# Mutational analysis of a minibinder against the endonuclease VapC

The target is the archaeal tRNA(fMet)-specific endonuclease VapC.

Target sequence: MIESLDLLPAQSKVFIDTNIFLYDILGYTKFRTTCMAFLQKMEAHTYSAATSTQVLNEVIHKLILAEITKTYRLRNESDAMKLIKERPETISSLRQVWKSYAEIKEYPLVIYSIDEATLDMAADLSNRFGLLISDATHAAVMKAQGITNIATNDSDFERVNGIDIYKP

Starting binder sequence: MLTAASLRRQARRLRSRGMDLGQLAVAAEIIREAIERRGPGRRMDPEELERRLRALERAKTVDEFFDALYAILDMVEEDER

Predicted complex (target, then binder):
Amino acid sequence: MIESLDLLPAQSKVFIDTNIFLYDILGYTKFRTTCMAFLQKMEAHTYSAATSTQVLNEVIHKLILAEITKTYRLRNESDAMKLIKERPETISSLRQVWKSYAEIKEYPLVIYSIDEATLDMAADLSNRFGLLISDATHAAVMKAQGITNIATNDSDFERVNGIDIYKP
Amino acid sequence: MLTAASLRRQARRLRSRGMDLGQLAVAAEIIREAIERRGPGRRMDPEELERRLRALERAKTVDEFFDALYAILDMVEEDER
Repeated sequence: MIESLDLLPAQSKVFIDTNIFLYDILGYTKFRTTCMAFLQKMEAHTYSAATSTQVLNEVIHKLILAEITKTYRLRNESDAMKLIKERPETISSLRQVWKSYAEIKEYPLVIYSIDEATLDMAADLSNRFGLLISDATHAAVMKAQGITNIATNDSDFERVNGIDIYKP
Repeated sequence: MLTAASLRRQARRLRSRGMDLGQLAVAAEIIREAIERRGPGRRMDPEELERRLRALERAKTVDEFFDALYAILDMVEEDER
């Protein structure tokens, strides 16, 4: 099932995908207001919210590339990757990515680690439902923790039985 | 339950993201709902709280919005002491 993110009922258990955080922080899509409102409701304890260290890894990766791209006025993330390889001290000068990471950890949000058992489940889900491993890892965390609602702009989770998508 | 710390974090995030007045109007609505769920504290004047919530919702500039938000934050902080 796919529903609008603003229709997620109060008190719901919900897993939060990478793009929800990024749309709020980076603000370069039409989804920013919806994601901002959702995360603000989460800060106000409207939901029983969870995410994973895999999601945070993906968020940090994108934020590093975005800050480098902006700081050095680059064309795209590929150029940011090249600059980092040539001049790794560019990462050491970043400030905004680490402020944003700290802000995410301040939410009333459970952050699950990814262990070998969770990755084994993710591999099985990837194979059975045709998911890339990062998405399958999110689904594996959700199944391990009994979470059926995901906040995401990615409809590929529709392939997994028992996942309800709340989309911005 | 909404705390002073939570409201302070919300204020910081809204300011750092450079939200426009339309987005801040959505934020004001959410803040009112959270305050109503929290309930008035023993040390909060309900008329003053309502006045400050209305100022937040009626803000015509970004500065007015944050002035009102910090005024609400002051009330929540005092209630927690």

Every structure and every effect on binding described here comes from computational prediction, and none has been measured.

## 1. Arg17Ser

Arg17, in the binder's first helix, forms salt bridges with target Asp24 and Glu103 and lies against Asp24, Ile25 and Arg32. Its backbone also hydrogen-bonds to Arg32, despite their like charges.

The variant is predicted to bind worse than the starting design. Serine only grazes target Arg32 and Met36, and probably lacks both the reach and the charge to engage the acidic pair.

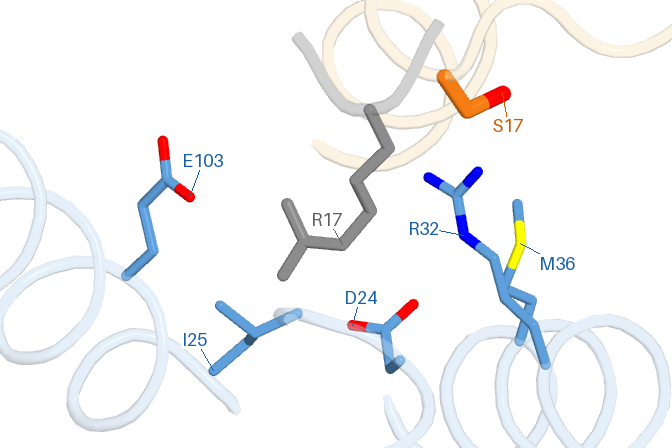
Arg17Ser near target Asp24, Ile25, Arg32, Met36 and Glu103, with the old side chain in gray, the new one in orange and target residues in blue. These views use one predicted model apiece and draw its polar contacts as dashes; the text counts only contacts that most of the models share.

## 2. Ser6Asp

Binder Ser6, earlier in the same helix, rests against target Glu43 and hydrogen-bonds to its side chain and backbone.

Predicted affinity falls, so the starting design remains the running best. Aspartate hydrogen-bonds to target His45 but gives up Glu43, plausibly because a carboxylate cannot donate hydrogen bonds as a hydroxyl does and is repelled by glutamate.

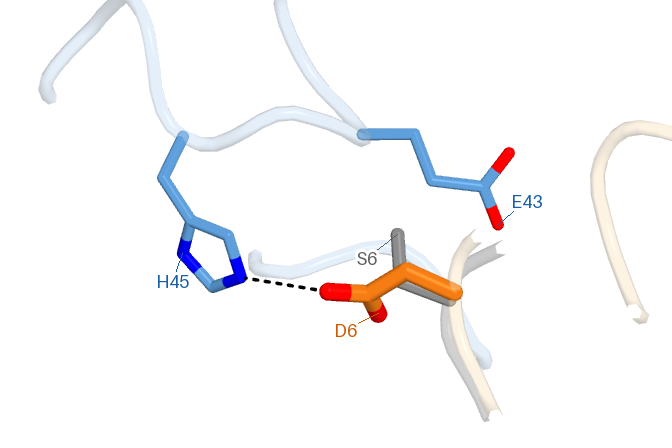
Ser6Asp beside target Glu43 and His45.

## 3. Met19Leu + Ile30Val

Met19, in the loop after the binder's first helix, touches target Met36. Ile30, in the second helix, sits against target Ala37, Gln40 and Lys41.

The pair is computed to be favorable and becomes the running best. Leu19 keeps target Met36 and adds Arg32, while the smaller Val30 retains the partners of isoleucine. Broader nonpolar contact at position 19 may help, but neither mutation is tested alone.

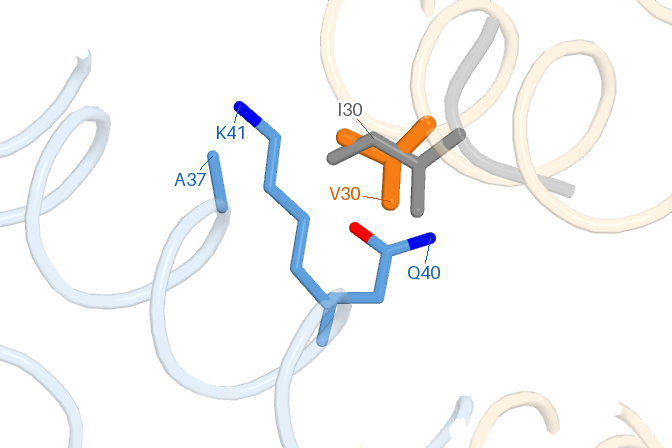
Ile30Val with target Ala37, Gln40 and Lys41.

## 4. Ser6Thr + Arg17Tyr

Binder Ser6 hydrogen-bonds to target Glu43, and binder Arg17 pairs with target Asp24 and Glu103.

Together, the mutations are expected to reduce affinity. Thr6 still touches target Glu43, but without the hydrogen bonds. Tyr17 hydrogen-bonds to target Asp24 and leans on Arg32 and Met36, yet a neutral ring cannot form salt bridges. Either loss could account for the decline.

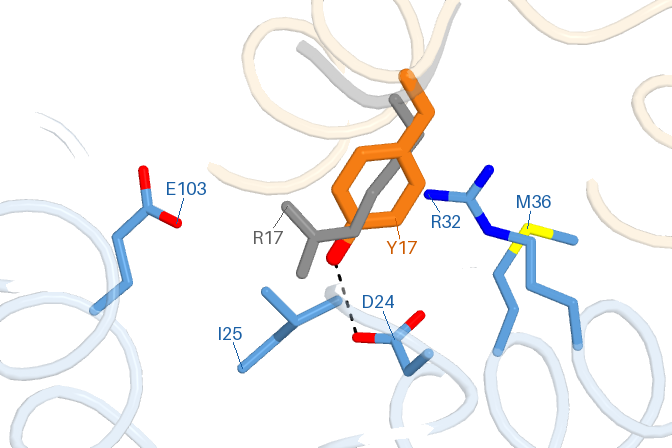
Arg17Tyr among target Asp24, Ile25, Arg32, Met36 and Glu103.

## 5. Gln10Lys + Val30Ala

Gln10, in the binder's first helix, hydrogen-bonds to target Gln40 and touches Glu43. Binder Val30 covers target Ala37, Gln40 and Lys41.

This variant is predicted to bind far worse than the running best. It cannot be placed reliably on the target, so contacts offer no explanation. Lysine may put a charge in a confined space, or alanine may leave a gap.

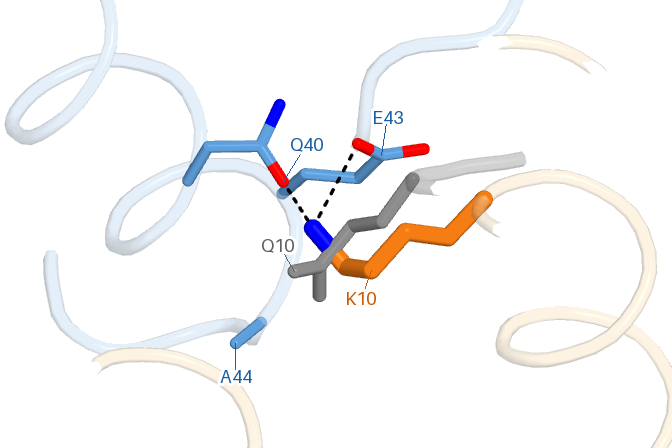
Gln10Lys near target Gln40, Glu43 and Ala44.

## 6. Arg17Val

In the running best, binder Arg17 bridges target Asp24 and Glu103 and contacts Ile25 and Arg32.

Predicted affinity falls sharply. Valine makes only marginal contact with target Arg32, and binder Leu14 loses target Met36. Like serine, valine is short and uncharged, and its branching near the backbone may also suit the helix poorly.

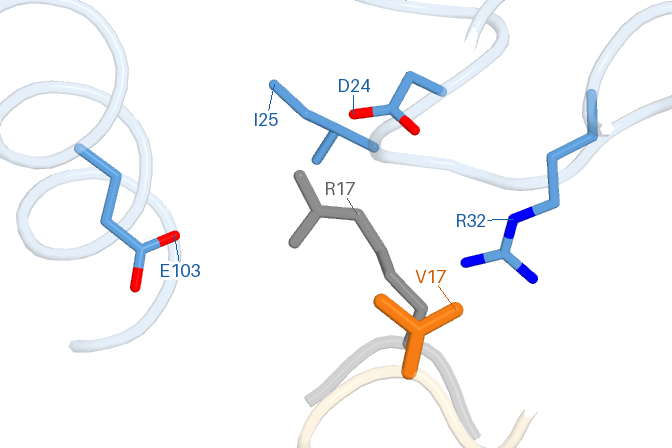
Arg17Val with target Asp24, Ile25, Arg32 and Glu103.

## 7. Arg9Gln + Gln10Arg

Arg9, in the binder's first helix, forms a salt bridge with target Glu43 and lies along Glu106. Its neighbor Gln10 contacts target Gln40 and Glu43.

The combination is computed to be strongly unfavorable, and no dependable binding mode emerges. Both variants with a positive charge at position 10 fare badly, but each carries another mutation; here, removing the Arg9 salt bridge could be responsible.

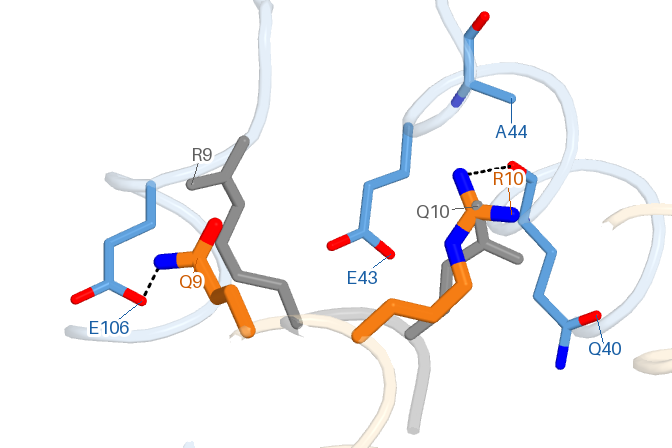
Arg9Gln + Gln10Arg near target Gln40, Glu43, Ala44 and Glu106.

## 8. Arg13Trp + Arg37Tyr

Arg13, in the binder's first helix, forms salt bridges with target Glu43 and Glu106, hydrogen-bonds to the Glu103 backbone and rests on Tyr107. Binder Arg37, in the second helix, hydrogen-bonds to target Thr46.

These mutations are predicted to impair binding severely. Trp13 settles against target Leu39, Gln40 and Tyr107, hydrogen-bonding to the last, while Tyr37 just brushes target Gln11. The aromatic contacts probably fail to repay the lost salt bridges, although the share due to position 37 is unknown.

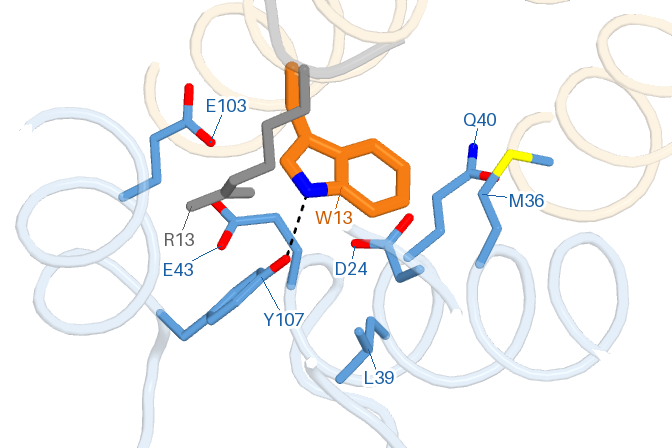
Arg13Trp among target Asp24, Met36, Leu39, Gln40, Glu43, Glu103 and Tyr107.

## 9. Gln10Met

Binder Gln10 offers a hydrogen bond to target Gln40 and lies beside Glu43.

Predicted affinity rises, and this variant becomes the running best. Met10 fits against both target residues and hydrogen-bonds to Gln40 through its backbone. Nearby, binder Leu14 gains target Gln40, and binder Ala27 trades a backbone hydrogen bond with Gln40 for contact with target Met36. A flexible, nonpolar chain likely suits the hydrocarbon portions of Gln40 and Glu43, even though both residues are polar.

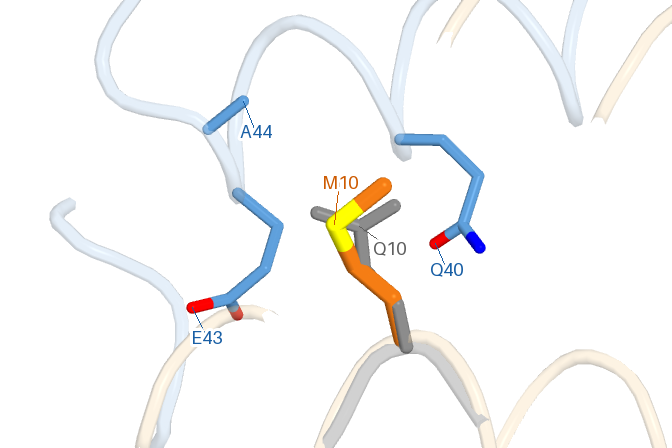
Gln10Met with target Gln40, Glu43 and Ala44.

## 10. Ser6Glu

In the new running best, binder Ser6 hydrogen-bonds to target His45 as well as Glu43.

Glutamate is expected to reduce affinity greatly. It touches both target residues but hydrogen-bonds only to His45, and the contacts added by binder Leu14 and Ala27 disappear. As with aspartate, repulsion from target Glu43 is plausible, and the longer chain may also displace the helix.

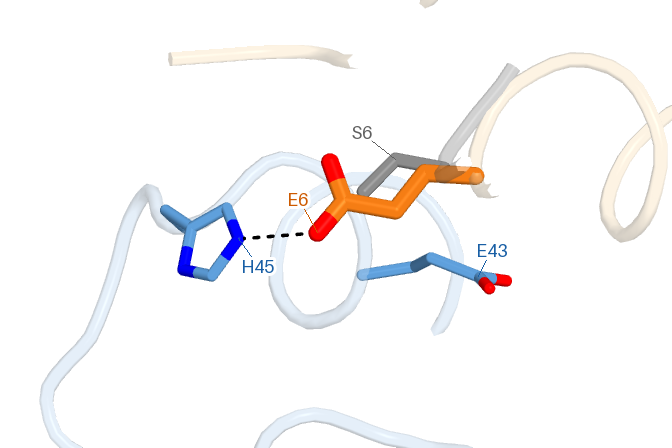
Ser6Glu beside target Glu43 and His45.

## 11. Leu2Phe + Glu33Leu

Leu2, in the binder's N-terminal loop, touches target Ala44. Glu33, in the second helix, scarcely reaches target Lys41.

Predicted affinity is essentially unchanged, and the running best is retained. Phe2 still meets target Ala44, while Leu33 has no persistent partner, suggesting that both positions are peripheral. Binder Met1 gains a backbone hydrogen bond to target His45, which may offset Ser6 losing its bonds to target Glu43.

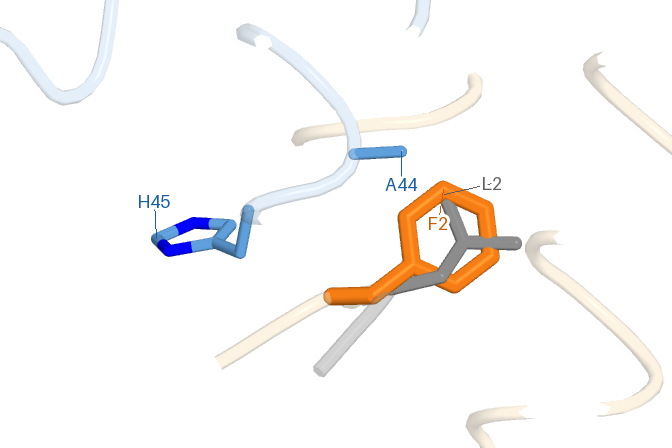
Leu2Phe near target Ala44 and His45.

## 12. Leu73Ile + Arg81Gln

Neither Leu73, in the binder's fourth helix, nor its C-terminal Arg81 maintains contact with the target.

The pair is computed to be neutral and is not carried forward. The new residues also stay clear of the target, which likely explains the lack of effect.

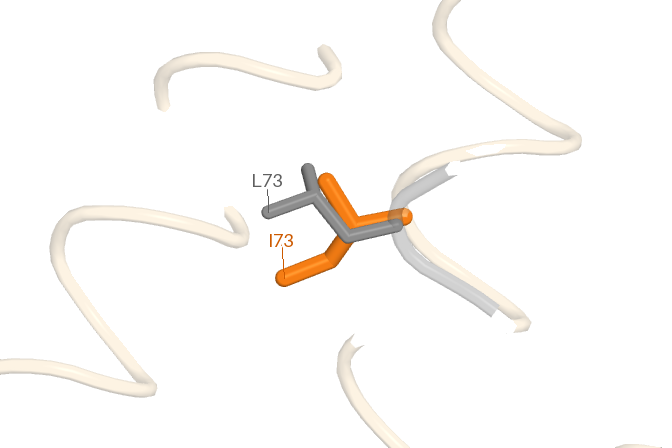
Leu73Ile, with no target residue near enough to be drawn.

## 13. Arg13Met + Arg17Tyr

Binder Arg13 engages target Glu43, Tyr107 and the Glu103 backbone, while binder Arg17 pairs with target Asp24 and Glu103.

The variant is predicted to bind much worse. Met13 keeps only target Tyr107, and Tyr17 hydrogen-bonds to target Asp24 and touches Met36. Neither forms a salt bridge, so the decline probably reflects lost charge pairing, though it cannot be divided between the two positions.

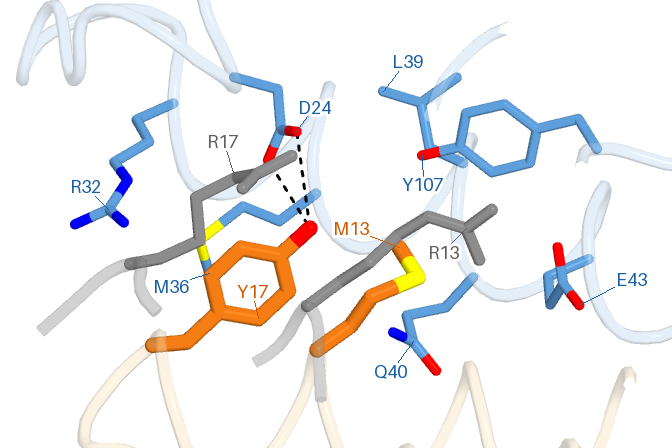
Arg13Met + Arg17Tyr with target Asp24, Arg32, Met36, Leu39, Gln40, Glu43 and Tyr107.

## 14. Leu19Ile

From its loop, binder Leu19 spans target Arg32 and Met36.

The mutation is computed to be unfavorable. Isoleucine holds target Met36 but misses Arg32, as the original methionine did, and binder Ala27 loses Met36. Since leucine and isoleucine are isomers, shape is the likely cause: branching farther from the backbone seems to fit better.

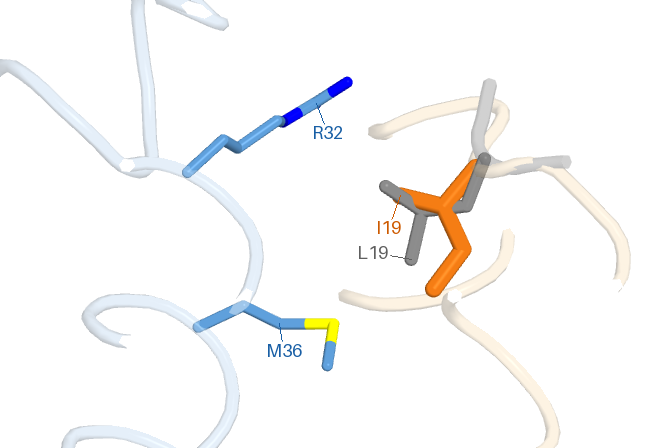
Leu19Ile against target Arg32 and Met36.

## 15. Ser6Lys

Binder Ser6 sits close against target Glu43, hydrogen-bonding to it and to His45.

Lysine is predicted to impair binding. It touches target Glu43 without a salt bridge or hydrogen bond, and binder Leu2 loses target Ala44. Since both positive and negative replacements fare worse, the site probably selects for a small, well-placed hydroxyl more than for charge.

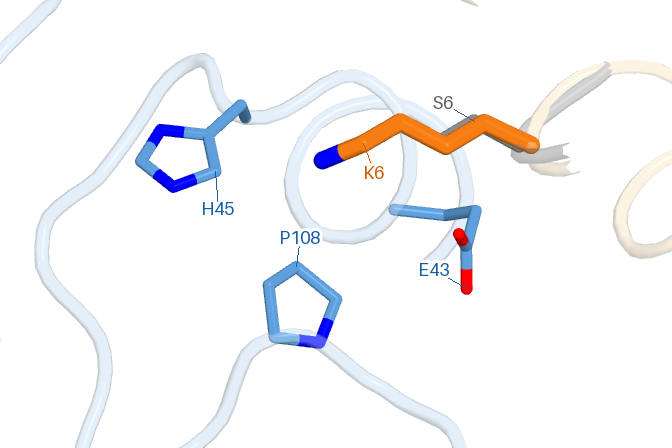
Ser6Lys near target Glu43, His45 and Pro108.

## The final design and what VapC favors

The best design overall is variant 9, carrying Gln10Met + Met19Leu + Ile30Val. It is predicted to bind far better than the starting design, and its interface is modelled with confidence.

Final binder sequence: MLTAASLRRMARRLRSRGLDLGQLAVAAEVIREAIERRGPGRRMDPEELERRLRALERAKTVDEFFDALYAILDMVEEDER

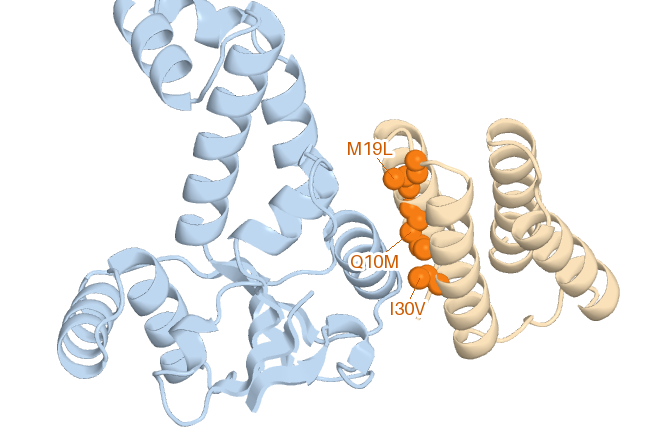
The final complex, with the target in pale blue, the binder in pale orange and the side chains that differ from the start as orange spheres.

The predictions favor a first helix that presents long, positive side chains to the target's acidic residues. Binder Arg9 and Arg13 pair with target Glu43, Arg12 with Glu106, and Arg17 with Asp24 and Glu103. The evidence is clearest for Arg17, which is replaced on its own; Arg9 and Arg13 change only in combinations, and Arg12 is untested. Position 6 favors serine, small enough to hydrogen-bond closely with target Glu43 and His45.

Along the target helix running from Arg32 to Glu43, the predictions favor well-fitted nonpolar side chains on the binder: methionine at 10 against target Gln40 and Glu43, and leucine at 19 against Arg32 and Met36. Binder Leu14, Val26, Ala27 and Val30 complete this surface, while positions 2, 33, 73 and 81 appear tolerant of the changes tried.

The predictions argue against short, uncharged residues at binder position 17, charged residues at 6 and isoleucine at 19. More tentatively, because the mutations come in pairs, they also disfavor positive charge at 10 and trading the interface arginines for aromatic or other neutral side chains.